The starting design was a nanobody modelled against a PspA-associated domain-containing protein from Acidimicrobiales.

Target, possibly a single domain of the protein: MIVRILGEGKFEFPESELAKLEALDDMMVKAIESSDEEAFQNALNALIEKVRQEGKPADIENLDPSDLAIPHEGSTLSEVKELLEEGSS

Starting nanobody: EVQLVESGGGLVQPGGSLRLSCAASGFAIRNAVMAWFRQAPGKEREFVAESIYGIPTEYGASVVGRFTMSRDDSKNTVYLQMNSLRAEDTAVYYCAAFRIGSIRYARRYWGQGTLVTVSS

Computed backbone of the complex, before any changes:
């Protein structure tokens, strides 16, 4: 599958490792819900690092569409919260 | 409810131009990866273009230089301007989207498609 880190690029990521990303994503969402900036930064950084470690940078000639899009490194809690709060209520 | 509604398909002569639209509802396109795909008869669905707010648009190799994807965030709509059309561009064109930011919510949505036929 293709995982894009905004501001960095696309990674080929093994679907067998998706559950690990989901666990880190859950931590990020919980940090947003509790307005915990430090926990949010830790979770986001861990999520990005897992993609870098378990993924392979997509070949520059790889034109496959993104399957997932993760916020850029350095995103704030409020920026990501805004991305997640559209249209749901 | 999330909806994507394509329009603008039709019959066009080779070398002609056509503009497709995809109106989105139930989410803001600014917060999503928006894309165009196409499926020609008897072929697999093919990536055409992908647009993310603030990032240069990416194109499939078969359409680069001829097609331009654009967006109007105030109308919650994306467009595909197709120029220099060829018979090989005949396909059902699909709009697609998924939300940015969280893996939990990264569900891809599809429109019903709009048919483009390039024939003399």
């Amino acid at each position: 599958m293709i995982v894009r880190i905004l501001g960095e690029g696309k990674f080929e990521f093994p679907e067998s490792e998706l559950a690990k990303l989901e666990a880190l994503d859950d931590m990020m969402v919980k940090a947003i819900e509790s307005s915990d900036e430090e926990a949010f930064q830790n979770a986001l950084n861990a999520l990005i690092e897992k993609v870098r470690q378990e993924g392979k940078p997509a070949d520059i000639e790889n034109l496959d569409p993104s399957d997932l899009a993760i916020p850029h490194e350095g995103s704030t809690l409020s920026e990501v919260k805004e991305l997640l709060e559209e249209g749901s209520s | 409810e999330v909806q994507l509604v394509e329009s603008g398909g039709g019959l066009v002569q080779p070398g002609g131009s056509l503009r497709l639209s995809c109106a989105a509802s139930g989410f803001a396109i600014r917060n999503a990866v928006m894309a165009w795909f196409r499926q020609a008869p008897g072929k697999e669905r093919e990536f055409v273009a992908e647009s993310i707010y603030g990032i240069p648009t990416e194109y499939g190799a078969s359409v680069v230089g001829r097609f331009t994807m654009s967006r109007d965030d105030s109308k919650n709509t994306v467009y595909l301007q197709m120029n220099s059309l060829r018979a090989e561009d005949t396909a059902v064109y699909y709009c697609a989207a998924f939300r940015i930011g969280s893996i939990r919510y990264a569900r891809r949505y599809w429109g019903q498609g709009t048919l483009v036929t390039v024939s003399s």

Residues are numbered sequentially along each chain, without antibody numbering. The nanobody's CDR3 lay along the target's strand at Leu68 and Ala69 and reached the helical residues Asp25 and Leu84. CDR2 presented Glu50 and Glu58 to the target's Arg4, with Glu58 also pairing with Lys10. Framework Phe37 and Phe47 rested against target Pro65, and Asn31 of CDR1 met target Leu83.

All structures and binding changes here were computed for each variant, not measured. Each candidate was made from, and compared with, the best design so far, called the baseline.

## Candidate 1: S102L

S102L, in CDR3, gave a large predicted gain. Serine had hydrogen-bonded to the target's Asp25 and touched Leu84. Leucine gave up that bond but packed against Asp25, Met28, Val29 and Leu84, while the binder's Arg104 picked up Val29. Covering this mostly hydrophobic helical surface was probably worth more than one polar bond. The mutation entered the baseline.

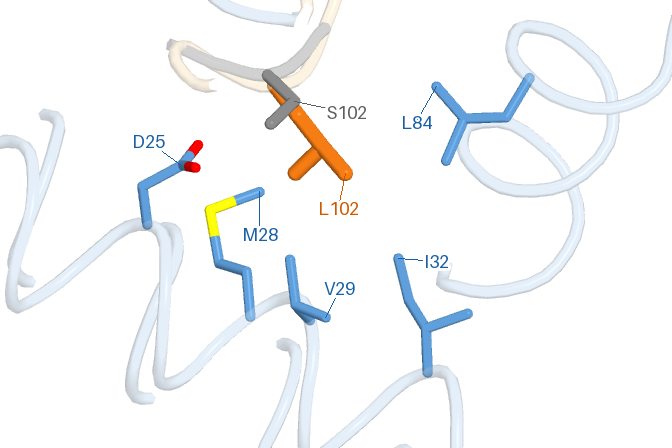
S102L beside target Asp25, Met28, Val29, Ile32 and Leu84, with the old side chain gray, the new one orange and the target's residues blue. Dashes in these pictures mark polar contacts in a single prediction; the text follows the consensus of the predictions, so the two can differ.

## Candidate 2: I52T

A large predicted loss followed I52T in CDR2. Isoleucine had rested against the target's Arg4, whereas threonine could not be placed with confidence. The smaller, more polar side chain may have covered the arginine's aliphatic stem poorly, but no reliable geometry supported that reading. Ile52 stayed.

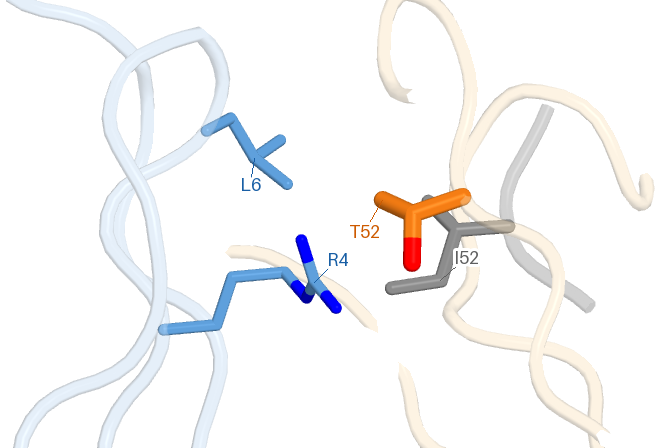
I52T near target Arg4 and Leu6.

## Candidate 3: F98L

F98L, in CDR3, produced a predicted loss. Phenylalanine had spanned the target's Ser66, Asp67, Leu68 and Ala69. Leucine missed Ala69, and the binder's Glu50 stopped packing against Ser66. The broad ring seemed to cover this stretch better than a shorter, branched chain, and it was retained.

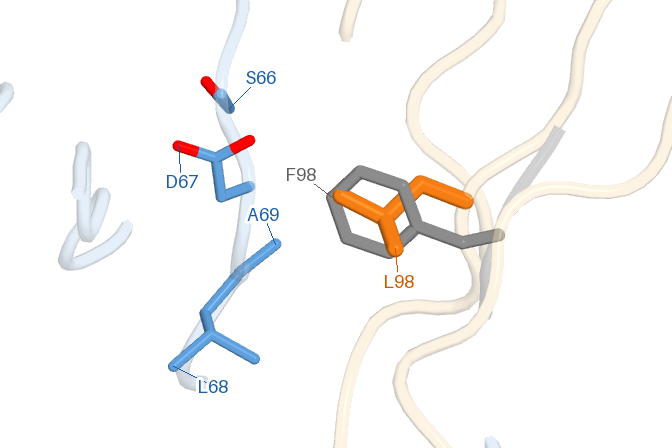
F98L against target Ser66, Asp67, Leu68 and Ala69.

## Candidate 4: E50S

With E50S in CDR2, the predicted loss was large. Glutamate had formed a salt bridge with the target's Arg4 and hydrogen-bonded to both the backbone and side chain of Ser66. Serine's position was too uncertain to interpret, but it presumably lacked the charge and reach to link those residues. The baseline kept Glu50.

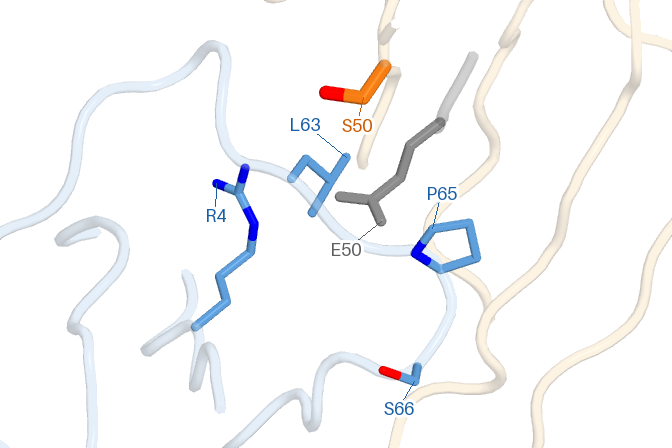
E50S among target Arg4, Leu63, Pro65 and Ser66.

## Candidate 5: Y59V and F98Y

Combining Y59V in CDR2 with F98Y in CDR3 brought a large predicted loss. Tyr59 had only grazed the target's Leu63, and valine made no consistent contact. Tyr98 hydrogen-bonded to the backbone of target Ser66 but lost Ala69, and Glu50 again lost its packing on Ser66.

Elsewhere, the binder's Arg99 gained contact with target Glu86, and Arg108 a salt bridge with Asp67. Neither mutation was tested alone, so the loss could not be apportioned, and both were dropped.

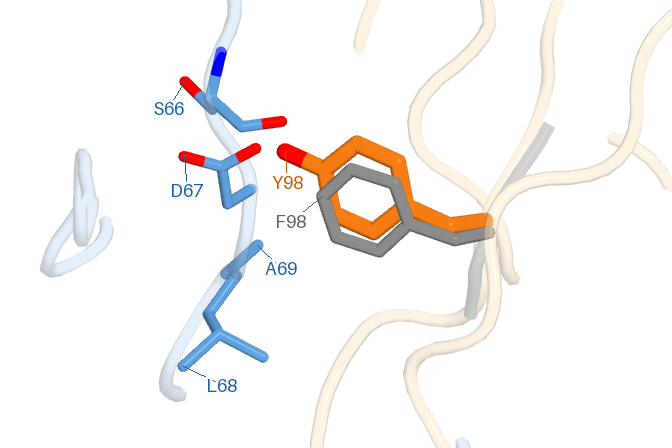
F98Y beside target Ser66, Asp67, Leu68 and Ala69.

## Candidate 6: F27I

The CDR1 mutation F27I yielded a predicted gain. Phenylalanine had brushed the target's Glu86 and Gly87, while isoleucine had no persistent partner. The binder's Leu102 now reached target Val80, and Arg99 lost a salt bridge to Glu86. The local contacts did not explain the gain, which may have reflected a subtle reseating of the loops. Ile27 was carried forward.

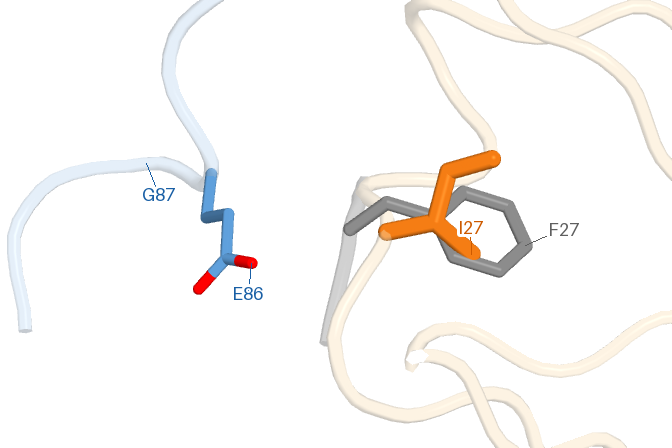
F27I near target Glu86 and Gly87.

## Candidate 7: R104Y

R104Y, in CDR3, came with a predicted loss. Tyrosine preserved the backbone hydrogen bond to the target's Asp25 and the packing against Val29, but not arginine's salt bridge to Asp26. A flexible, positive side chain may have suited this acidic helix better than a neutral ring. The baseline was unchanged.

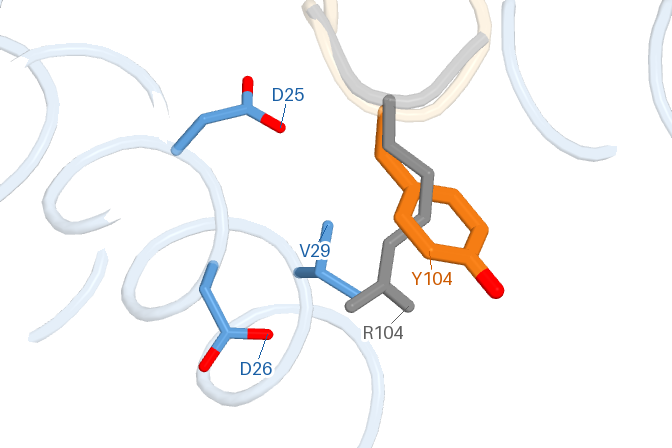
R104Y alongside target Asp25, Asp26 and Val29.

## Candidate 8: L102S

Reverting CDR3 with L102S caused a large predicted loss. Serine recovered its hydrogen bond to the target's Asp25 and still touched Leu84, but left Met28, Val29 and Val80 uncovered. The binder's Tyr105 also lost target Leu84. This mirrored the first candidate and strengthened the case for hydrophobic bulk here, so leucine remained.

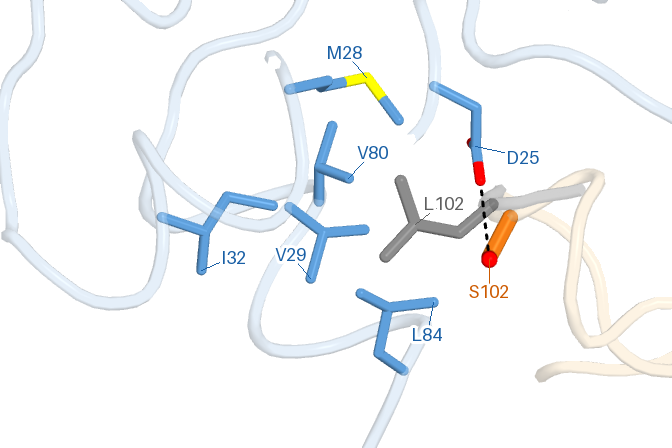
L102S amid target Asp25, Met28, Val29, Val80 and Leu84.

## Candidate 9: F98L

Tried again with Ile27 present, F98L registered a predicted loss. Leucine held only the target's Ser66 and Leu68, giving up both Asp67 and Ala69, and the binder's Leu102 slipped off target Val80. The preference for phenylalanine thus held in both backgrounds, and the mutation was set aside.

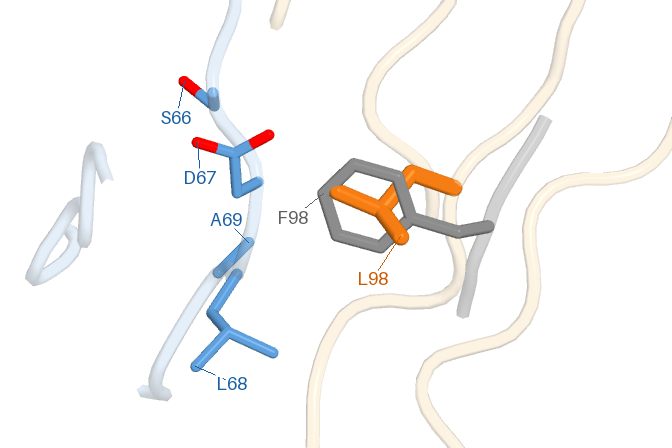
F98L with target Ser66, Asp67, Leu68 and Ala69.

## Candidate 10: F98S

F98S, at the same CDR3 position, led to a large predicted loss. Serine made no lasting contact with the target, leaving the stretch from Ser66 to Ala69 without the ring's cover. Removing nearly all the nonpolar surface apparently cost more than trimming it to leucine. Phe98 was kept.

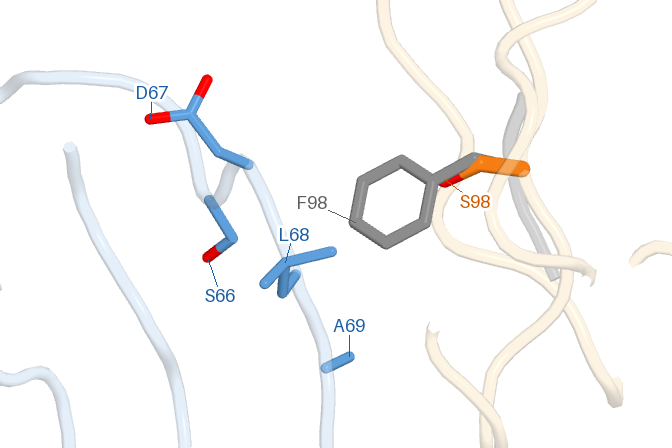
F98S facing target Ser66, Asp67, Leu68 and Ala69.

## Candidate 11: N31T

N31T, in CDR1, left predicted binding essentially unchanged. Threonine kept asparagine's contact with the target's Leu83 and added Glu86, while the binder's Ile100 lost target Leu6 and Leu102 lost Val80. Another small polar residue seemed acceptable, but it offered no advantage and was not adopted.

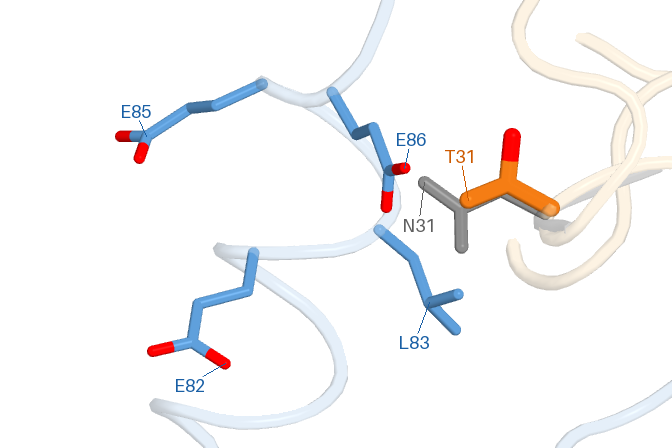
N31T near target Glu82, Leu83, Glu85 and Glu86.

## Candidate 12: E58Y

In CDR2, E58Y resulted in a predicted loss. Glutamate had formed salt bridges with the target's Arg4 and Lys10. Tyrosine instead packed against Leu63 and Asp64 and hydrogen-bonded to the backbone of Asp64 and Ser66. Those new contacts apparently could not replace a negative charge beside two basic residues, and Glu58 stayed.

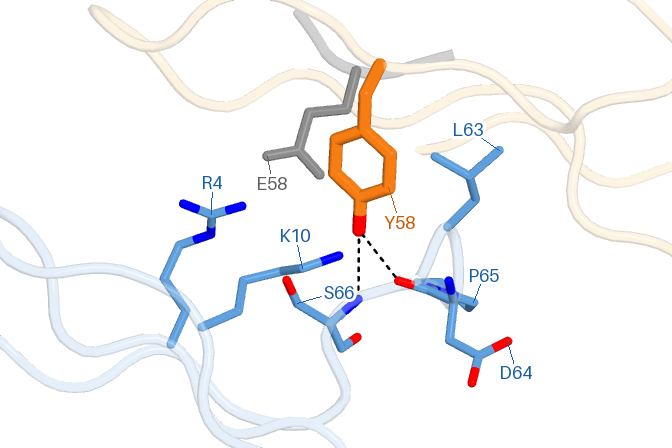
E58Y among target Arg4, Lys10, Leu63, Asp64 and Ser66.

## Candidate 13: N31I

For N31I in CDR1, the outcome was a predicted loss. Isoleucine touched the target's Leu83 and Glu86, just as threonine had, so contacts alone did not account for the difference. A larger, wholly nonpolar group may have been less suited to this acidic rim. Asparagine was retained.

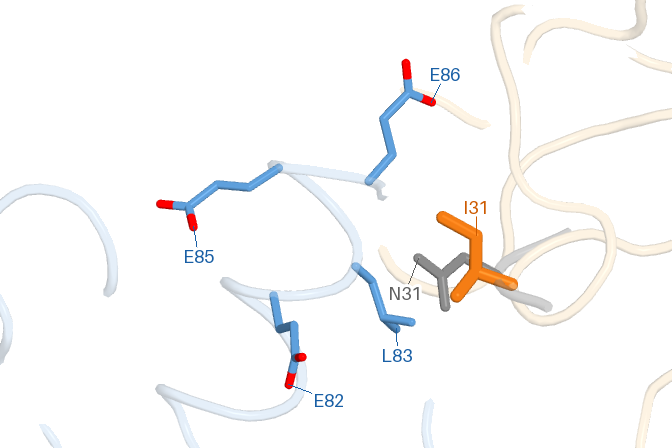
N31I beside target Glu82, Leu83, Glu85 and Glu86.

## Candidate 14: I100V

I100V, in CDR3, made no appreciable difference to predicted binding. Valine maintained the packing against the target's Leu6 and Ala69 and added Leu83, and the binder's Arg99 regained its salt bridge to Glu86. Either branched hydrophobic residue seemed adequate on this nonpolar patch. The baseline kept isoleucine.

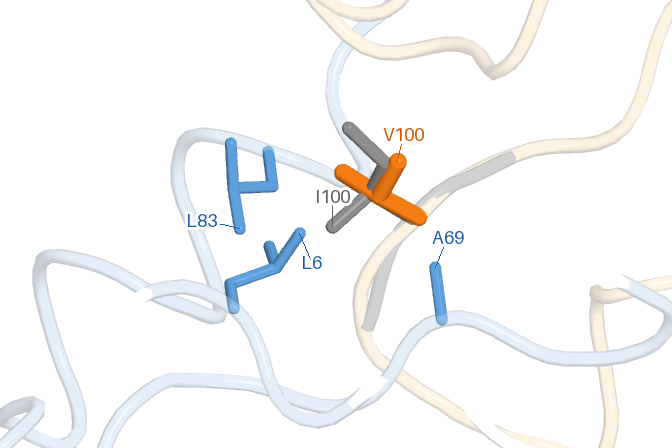
I100V against target Leu6, Ala69 and Leu83.

## Candidate 15: R104K and A106S

Together, R104K and A106S in CDR3 delivered a predicted gain. Lysine kept the backbone hydrogen bond to the target's Asp25 and the contact with Val29, but lost the Asp26 salt bridge. Ser106, like alanine, only skimmed target Leu68, and the binder's Leu102 extended its packing to target Ile32.

The salt bridge was therefore dispensable in this combination, although positive charge near the acidic helix may still have helped. Neither mutation could be credited separately, and both joined the baseline.

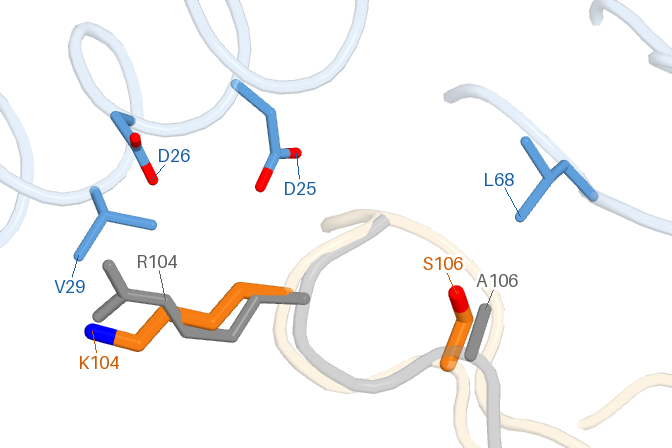
R104K and A106S with target Asp25, Asp26, Val29 and Leu68.

## Candidate 16: K104G

K104G, in CDR3, incurred a large predicted loss. The backbone hydrogen bond to the target's Asp25 survived, but the packing against Val29 vanished. The binder's Leu102 also lost Val29, and Ile103 lost target Ile70. Glycine probably loosened the loop as well as removing charge and contact surface. Lys104 remained.

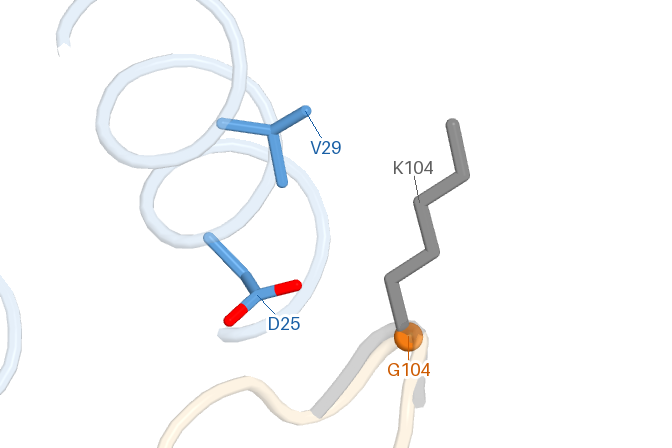
K104G beside target Asp25 and Val29.

## The resulting design and what the target favors

The best design carried F27I, S102L, R104K and A106S. It showed a large predicted gain over the start, with a confidently modelled interface.

Final nanobody: EVQLVESGGGLVQPGGSLRLSCAASGIAIRNAVMAWFRQAPGKEREFVAESIYGIPTEYGASVVGRFTMSRDDSKNTVYLQMNSLRAEDTAVYYCAAFRIGLIKYSRRYWGQGTLVTVSS

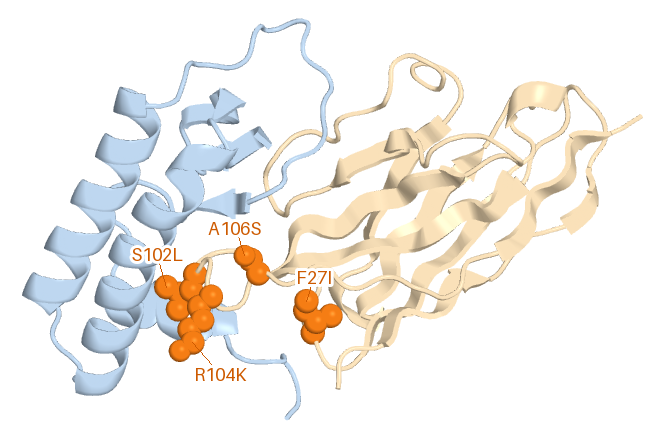
The whole final complex, with the target pale blue, the binder pale orange and the side chains that differ from the start as orange spheres.

The predictions favored a CDR3 with leucine at 102, covering the target's Met28, Val29, Ile32, Val80 and Leu84, and phenylalanine at 98, spanning Ser66 to Ala69. Position 100 accepted isoleucine or valine. Position 104 did best with a long, positive side chain over target Val29, with lysine tested only in designs that also carried Ser106. The binder's Gly101 and Ile103, bonded through their backbones to target Ala69 and Asp25, were never varied, nor were the framework phenylalanines on Pro65.

In CDR2, the predictions favored glutamates at 50 and 58 facing the target's Arg4 and Lys10, with isoleucine at 52. In CDR1, they preferred a small polar residue at 31 and, for unclear reasons, isoleucine over phenylalanine at 27. They argued against shrinking 52, 98 or 102, removing either CDR2 charge, placing isoleucine at 31, or putting tyrosine or glycine at 104.